The starting design was a 66-residue, three-helix minibinder modelled against a GreA/GreB family elongation factor from Chitinophagaceae.

Target sequence: MQKTKKSLLLTAGDYDMIHALLKDNTSKRWFNREEAEDLQEELKKATVVSRETIPLDVVMLYSQVTIREEGSKQLRSFTIVPPAKADIAKMKISVFSPMGTALIGYAKGEKVQWRVPAGLKTFRIVEVEHPLN

Starting binder sequence: GSMSEEEKRAYREVIKELEELAKRNPELAEVVERIIKALNSEDPSFREIIVAQVRQEIRMMKAEAQ

Structure prediction before any mutation:
């Protein structure tokens, strides 16, 4: 994963959930070392804010996020979920996946970079939607 | 564009691993079939995202099947 230098914004609930999942990973081996280390580094840079004050355009757990690859007009939407809820057939991606890690805590209009086997891809966050509940 | 040789190999490896997982765990056969259908989704801009996510889901399913 290639990260930007921007700070993440997380609610305390999301921070605690991600931190707990990283702690569980040691025995369960759900994620490889690089994936876990990347997310641990992102958490160190996170600014934890209250749910009442976090901007509505920030990607959180259970957000539906719409992205566009730079240089393309194609759009794709994903819901960011905990690993146990991941289901690519329903476009639910794990917060621990490379794309989920790149998106969590960033806002509409920001660019995220993601290293894939074929090279480096850059995506722009076009829209962020949250469940009303 | 067209898939690179690395992308083609990554795709084939994921499909093979999914098929093996379903063979060893019949209760996962329907989930595996849905994932394969999603992998065959065609948009080149997002194909690598789907492959990366599916690798993660395979690791999760293997860990929970233990």

The binder lay with its third helix along the target. Near the start of that helix, Phe46 and Ile49 met a largely nonpolar surface that included target Phe123, while Glu48 formed a salt bridge with target Lys121. Further along, Ile50, Gln53, Val54 and Glu57 gathered around target Ile88, joined by Ile35 from the second helix. At the far end, Arg59 paired with target Glu35, and Met60 rested on target Trp30 and Pro83. All structures and binding effects described here were computed, and none was measured.

The first mutant combined S45E and E57H. Ser45 had made a hydrogen bond to target Glu69, and Glu57 had lain against the target loop from Ala86 to Ile88, bonding to its backbone. The pair was predicted to be severely damaging, and no reliable binding arrangement emerged. Lost hydrogen bonds may have contributed, but the two effects could not be separated.

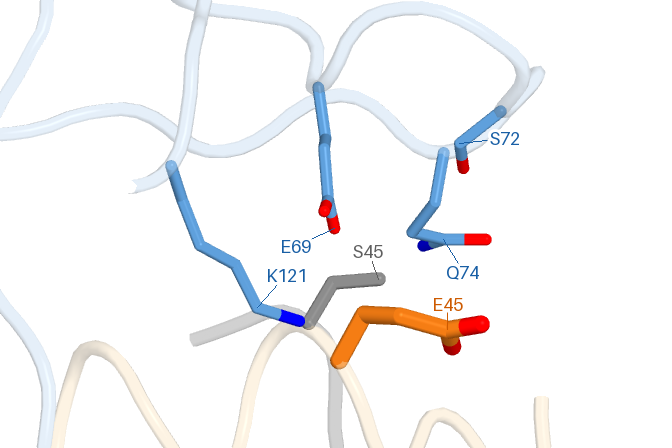
S45E near target Glu69, Ser72, Gln74 and Lys121, with the old side chain in gray, the new in orange and target residues in blue. Only one of the repeated predictions is pictured each time, with dashes for its possible hydrogen bonds; a bond that most other predictions lack is treated as absent in the text.

R34A, A38R, D43S and V54D came together. Arg34 and Ala38 had only grazed the target loop around Ala89, Asp43 had touched target Gln74, and Val54 had rested on target Ile88. This set was predicted to be highly damaging and could not be placed with confidence. A carboxylate beside the nonpolar Ile88 was one plausible cost.

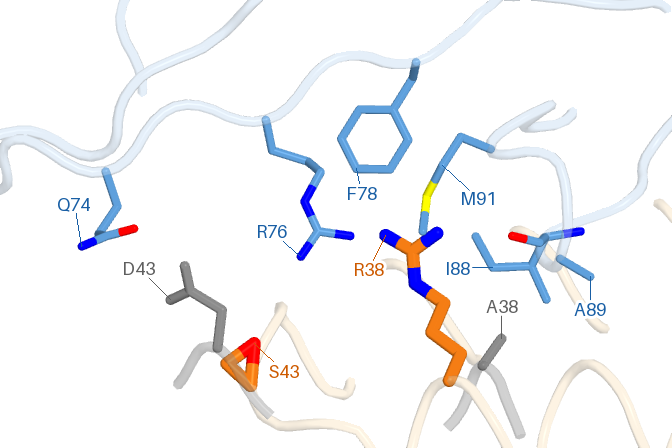
A38R and D43S, laid onto the earlier design's pose, near target Gln74, Arg76, Ile88 and Ala89.

E57H was then made alone, removing the glutamate that bonded to the backbone of target Asp87 and Ile88. The prediction was damaging, with the mutant's position left uncertain. The starting design apparently relied on this grip on the loop, which histidine did not replace in that setting.

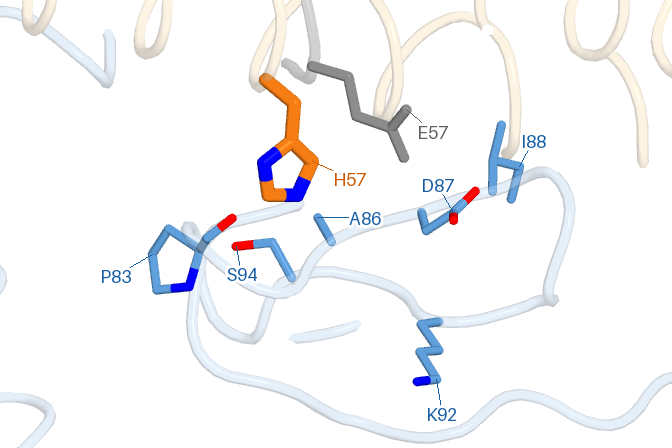
E57H, laid onto the earlier design's pose, near target Ala86, Asp87 and Ile88.

F46Q replaced the ring that lay among target Ile67, Gln74, Leu75, Arg76 and Phe123. It was predicted to be damaging, and no dependable complex was obtained. A polar amide was probably a poor substitute for the ring's broad nonpolar surface.

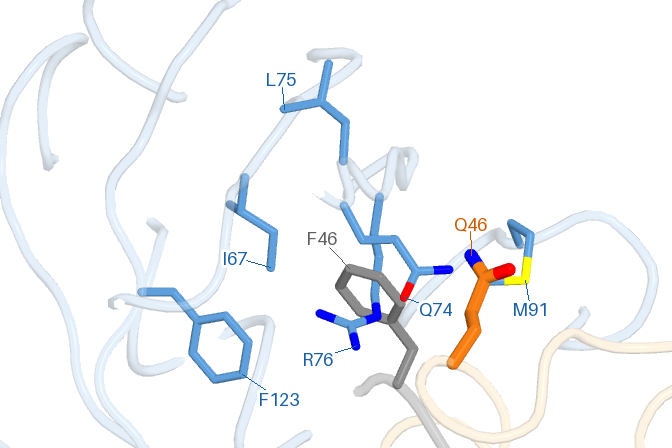
F46Q among target Ile67, Gln74, Leu75, Arg76 and Phe123.

F46L put a branched aliphatic side chain in place of the same ring. This substitution was predicted to be severely damaging, again without a trustworthy placement. Since leucine fared no better than glutamine, hydrophobicity alone seemed insufficient, and reach or shape probably mattered too.

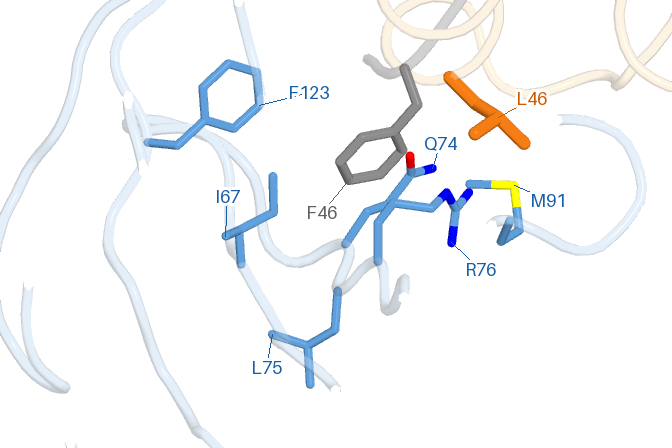
F46L among target Ile67, Gln74, Leu75, Arg76 and Phe123.

Another mutant carried S45E, I50L, Q53E and Q56H. Ser45 had bonded to target Glu69, and Ile50 had touched target Ile88. Gln53 had contacted target Ile88 and Ile93 and bonded to Ser97 and the Ser94 backbone, while Gln56 had bonded to the Ser97 backbone. The combination was predicted to be advantageous and became the current lead.

Glu53 kept a hydrogen bond to target Ser97 and added one to the Met99 backbone, His56 lay over target Phe96, Ser97 and Pro98, and Leu50 reached target Met91 as well as Ile88. Glu45 merely brushed target Gln74. Elsewhere, binder Asp43 paired with target Arg76, Ala10 met target Pro117, and Gln66 bonded to target Arg29, while Phe46 left target Ile67, Gln74 and Leu75. Carboxylates accept hydrogen bonds well from hydroxyls and backbone amides, so Glu53 may have anchored this shifted fit, although no substitution could be credited individually.

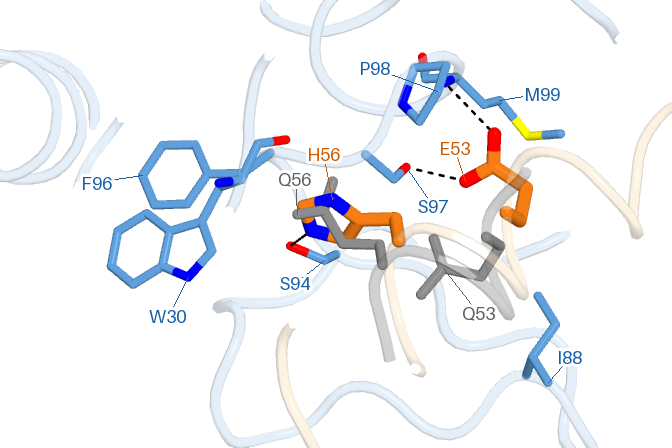
Q53E and Q56H near target Ile88, Phe96, Ser97, Pro98 and Met99.

F46G, L50R, V54I and R59W were applied to this lead. Phe46 now rested on target Arg76 and Met91, Leu50 on Ile88 and Met91, and Val54 on Ile88, while Arg59 skimmed target Arg29 and Trp30. The predicted effect was strongly damaging, leaving no well-defined complex. Removing a ring and introducing a charge, both beside target Met91, may have undone the nonpolar packing there.

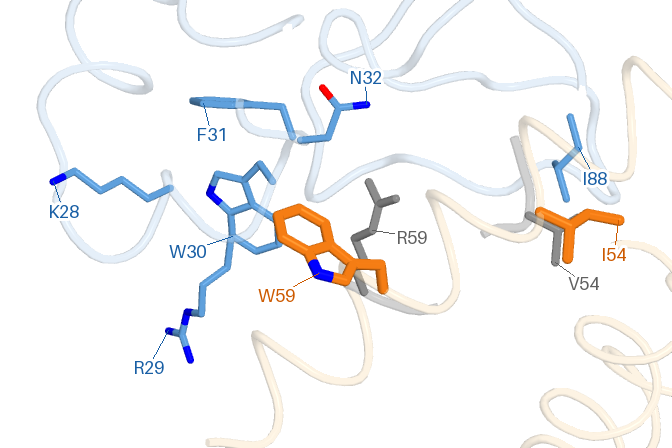
R59W and V54I near target Arg29, Trp30 and Ile88.

A10W, I35F, E53V and H56Q altered all three helices. Ala10 had touched target Pro117 and Ile35 target Ile88; Glu53 had bonded to target Ser97 and Met99, and His56 had covered Phe96 to Pro98. Together they were predicted to be very damaging, and the binder found no convincing position. Valine could not make the glutamate's hydrogen bonds, and the new rings may have caused crowding.

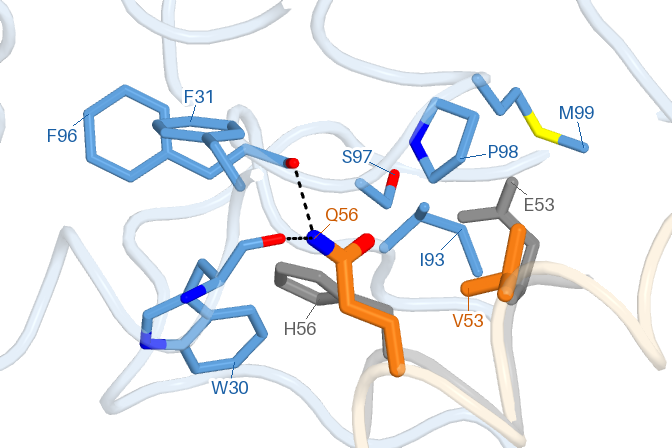
E53V and H56Q near target Phe96, Ser97, Pro98 and Met99.

I35Y, E48P, E53L and H56M changed three of those same contacts along with Glu48, which had touched target Val116 and Pro117 and paired with Lys121. A severely damaging effect was predicted, with no reliable placement. Besides removing polar contacts, the mutant put proline into the main binding helix, which may have distorted it.

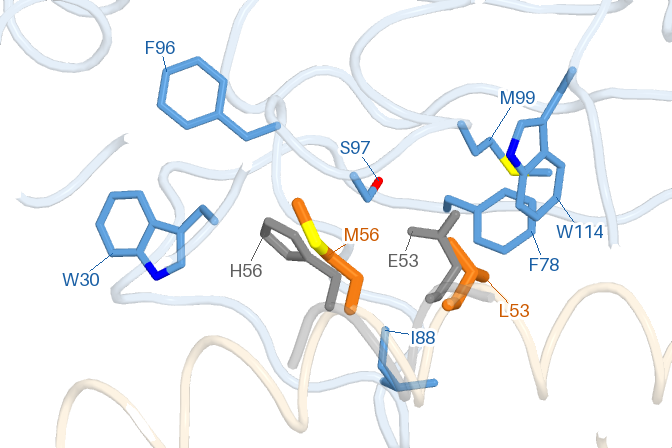
H56M and E53L near target Trp30, Phe96, Ser97 and Met99.

In the mutant bearing F46Y, E53L, V54L and A63M, the old residues had supplied contacts with target Arg76 and Met91 (Phe46), Ser97 and Met99 (Glu53), and Ile88 (Val54); Ala63 had no steady partner. The set was predicted to be highly damaging, and its arrangement remained unresolved. Loss of the Glu53 hydrogen bonds was again a candidate cause.

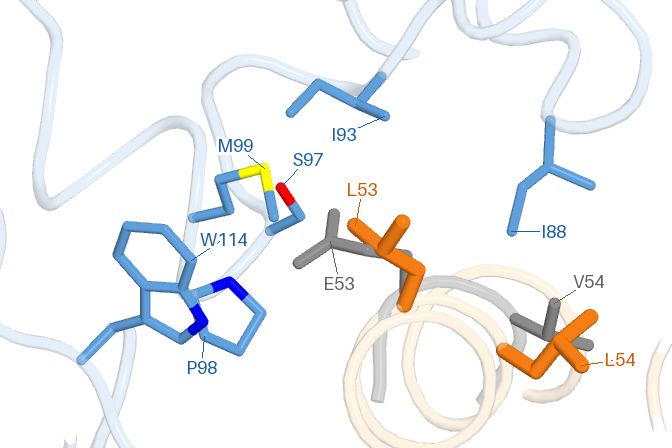
E53L and V54L near target Ile88, Ser97, Pro98 and Met99.

E7A, E48D, L50M and E57G were tried next. Glu7 had touched target Ala118, Glu48 had paired with target Lys121, Leu50 had contacted target Ile88 and Met91, and Glu57 had bonded to the Ile88 backbone. These were predicted to be damaging, although a complex still formed in the model. Met50 kept the leucine's partners, and Ala7 grazed target Pro117. The shorter Asp48 traded the salt bridge for a hydrogen bond to the target Ala118 backbone, Gly57 made no lasting contact, and binder Arg34 came close to the like charge of target Lys90. Weaker anchoring at positions 48 and 57 was a likely explanation.

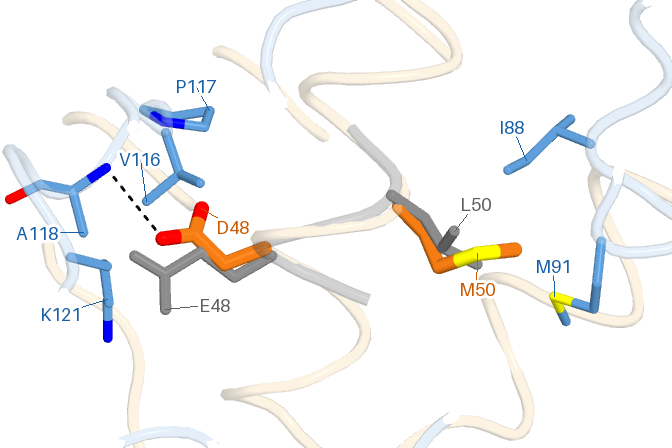
E48D and L50M near target Ile88, Met91, Ala118 and Lys121.

R24K, E42Q, E48A and E53F formed a further mutant. Arg24 had no steady target contact and Glu42 only brushed target Met91, whereas Glu48 held target Lys121 and Glu53 held Ser97 and Met99. The outcome was predicted to be strongly damaging, with no credible binding position. Losing both polar anchors at once probably mattered most.

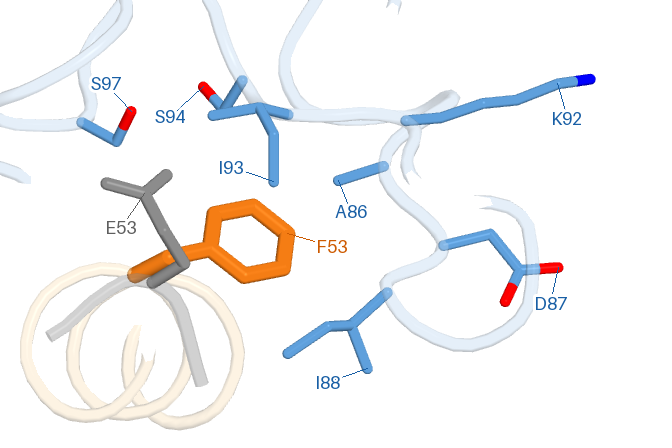
E53F near target Ile88, Ile93, Ser94 and Ser97.

A38M lengthened a second-helix residue that had touched target Ala89. It was predicted to be advantageous, and this mutant became the current lead. Met38 reached target Ile88 and Met91 while retaining Ala89, although binder Gln66 lost its bond to target Arg29. The flexible, nonpolar side chain probably covered loop surface that alanine could not reach.

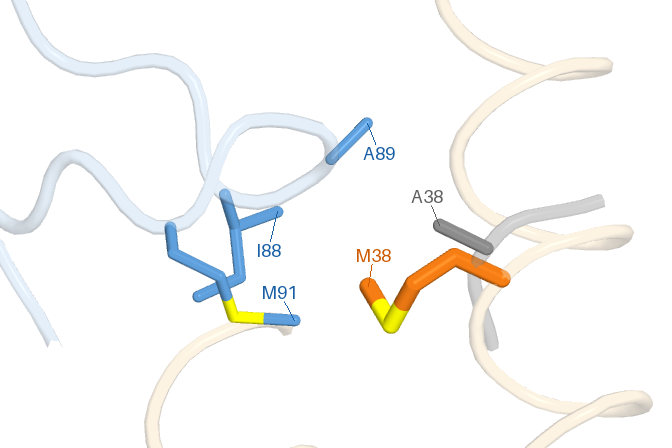
A38M beside target Ile88, Ala89 and Met91.

E42Q and E57H were added to that lead. Glu42 had skimmed target Arg76 and Met91. Glu57 had bonded to the target Ile88 backbone but also sat near the like charge of target Asp87. The pair was predicted to be advantageous and was carried forward as the current lead.

His57 lay against target Ala86 and Ile88, while Gln42 only grazed Met91. Binder Glu45 gained a salt bridge with target Arg76, Val51 met target Pro117, and His56 bonded to target Glu35. Leu50 and Glu53 left target Ile88, and Met60 left target Pro83. Relief of repulsion from Asp87 may have helped. E57H had been predicted to be damaging in the starting design, so its effect apparently depended on the intervening substitutions or on E42Q.

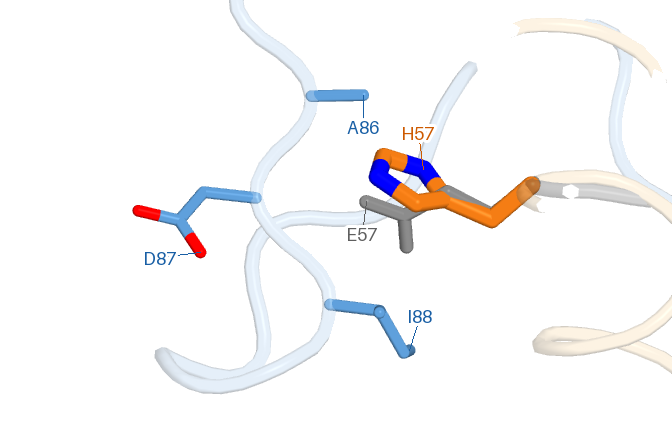
E57H beside target Ala86, Asp87 and Ile88.

E6V changed a first-helix residue that had only brushed target Pro117. It was predicted to be tolerated, with no clear gain, and was not retained. Val6 settled against the proline, but this peripheral contact seemed to add little.

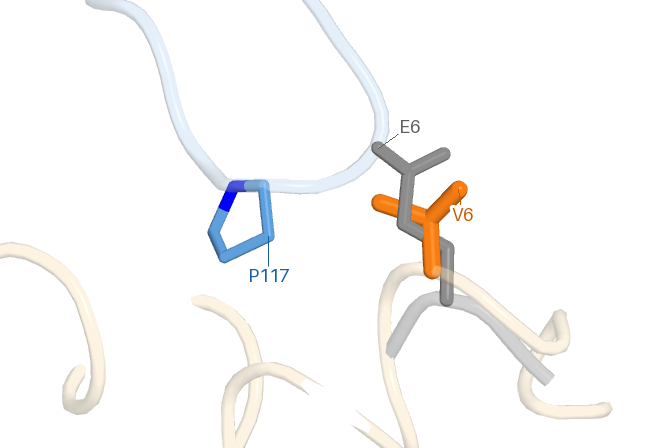
E6V beside target Pro117.

E6Q and F46M paired a substitution at that same position with replacement of the ring now lying on target Arg76, Phe78 and Met91. The prediction was essentially neutral, and the current lead stood. Gln6 bonded to the target Pro117 backbone, and Met46 kept all of the ring's partners; binder Glu45 also bonded to target Ser72, and His56 touched target Pro98. Methionine's length and flexibility may have let it stand in for phenylalanine, although leucine had been tested alone and in a different setting.

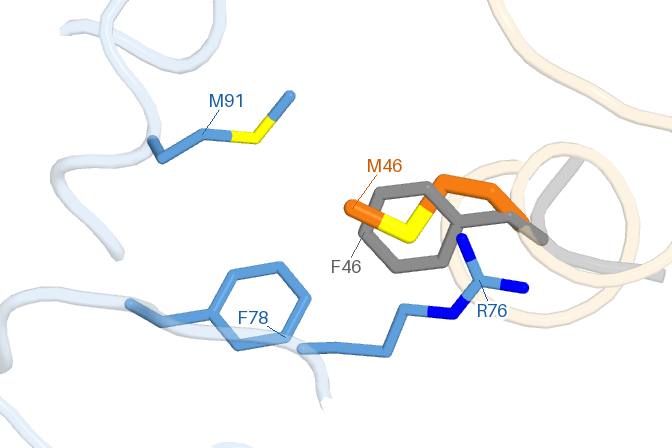
F46M against target Arg76, Phe78 and Met91.

H57M replaced the imidazole resting on target Ala86 and Ile88. This was predicted to be damaging and was not kept. Met57 touched only Ile88. Binder His56 lost its bond to target Glu35 and Val51 left target Pro117, despite new packing by Glu48, Leu50 and His56. Methionine also lacks a negative charge, so histidine's shape or polarity probably mattered beyond simply avoiding repulsion.

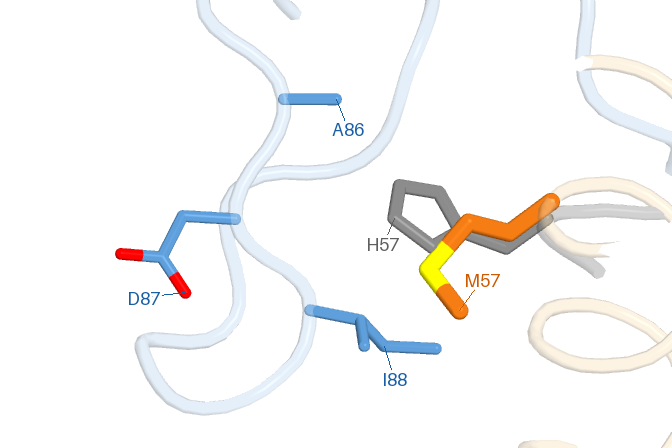
H57M beside target Ala86, Asp87 and Ile88.

The best design overall carried A38M, E42Q, S45E, I50L, Q53E, Q56H and E57H. It was predicted to bind far better than the starting design, with a confidently modelled interface.

Final binder sequence: GSMSEEEKRAYREVIKELEELAKRNPELAEVVERIIKMLNSQDPEFREILVAEVRHHIRMMKAEAQ

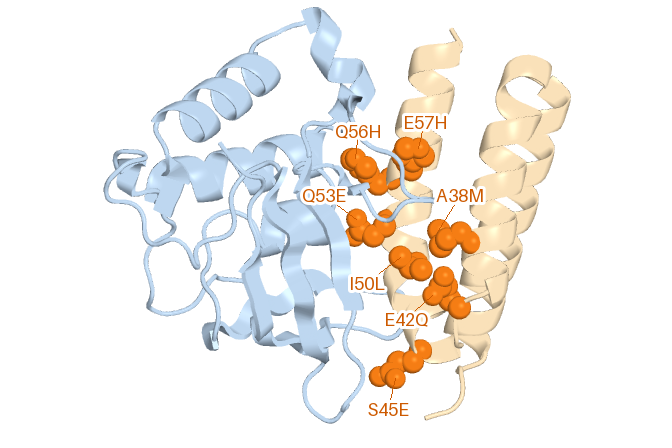
The final complex, with the target in pale blue, the binder in pale orange and side chains that differ from the start as orange spheres.

For this target, the predictions favored nonpolar packing held in place by well-positioned polar groups. Target Ile88, Ala89 and Met91 suited hydrophobic side chains at binder positions 35, 38 and 50, with Met38 the only gain traced to a single substitution. Position 46 favored a large nonpolar residue against target Arg76, Phe78 and Met91: phenylalanine, or possibly methionine. Position 57 favored histidine against target Ala86 and Ile88, but only in the remodelled interface.

The favored polar contacts were Glu53 with target Ser97 and the Met99 backbone, Glu48 with target Lys121, Asp43 and Glu45 with target Arg76, Arg34 with target Asp87, and His56 and Arg59 with target Glu35. The predictions argued against glutamine or leucine at position 46 in the starting fit, and against methionine at 57 in the final one. With less certainty, because other substitutions came along, they also disfavored nonpolar residues at 53, shorter side chains or proline at 48, and charges at 50 or 54 beside target Ile88.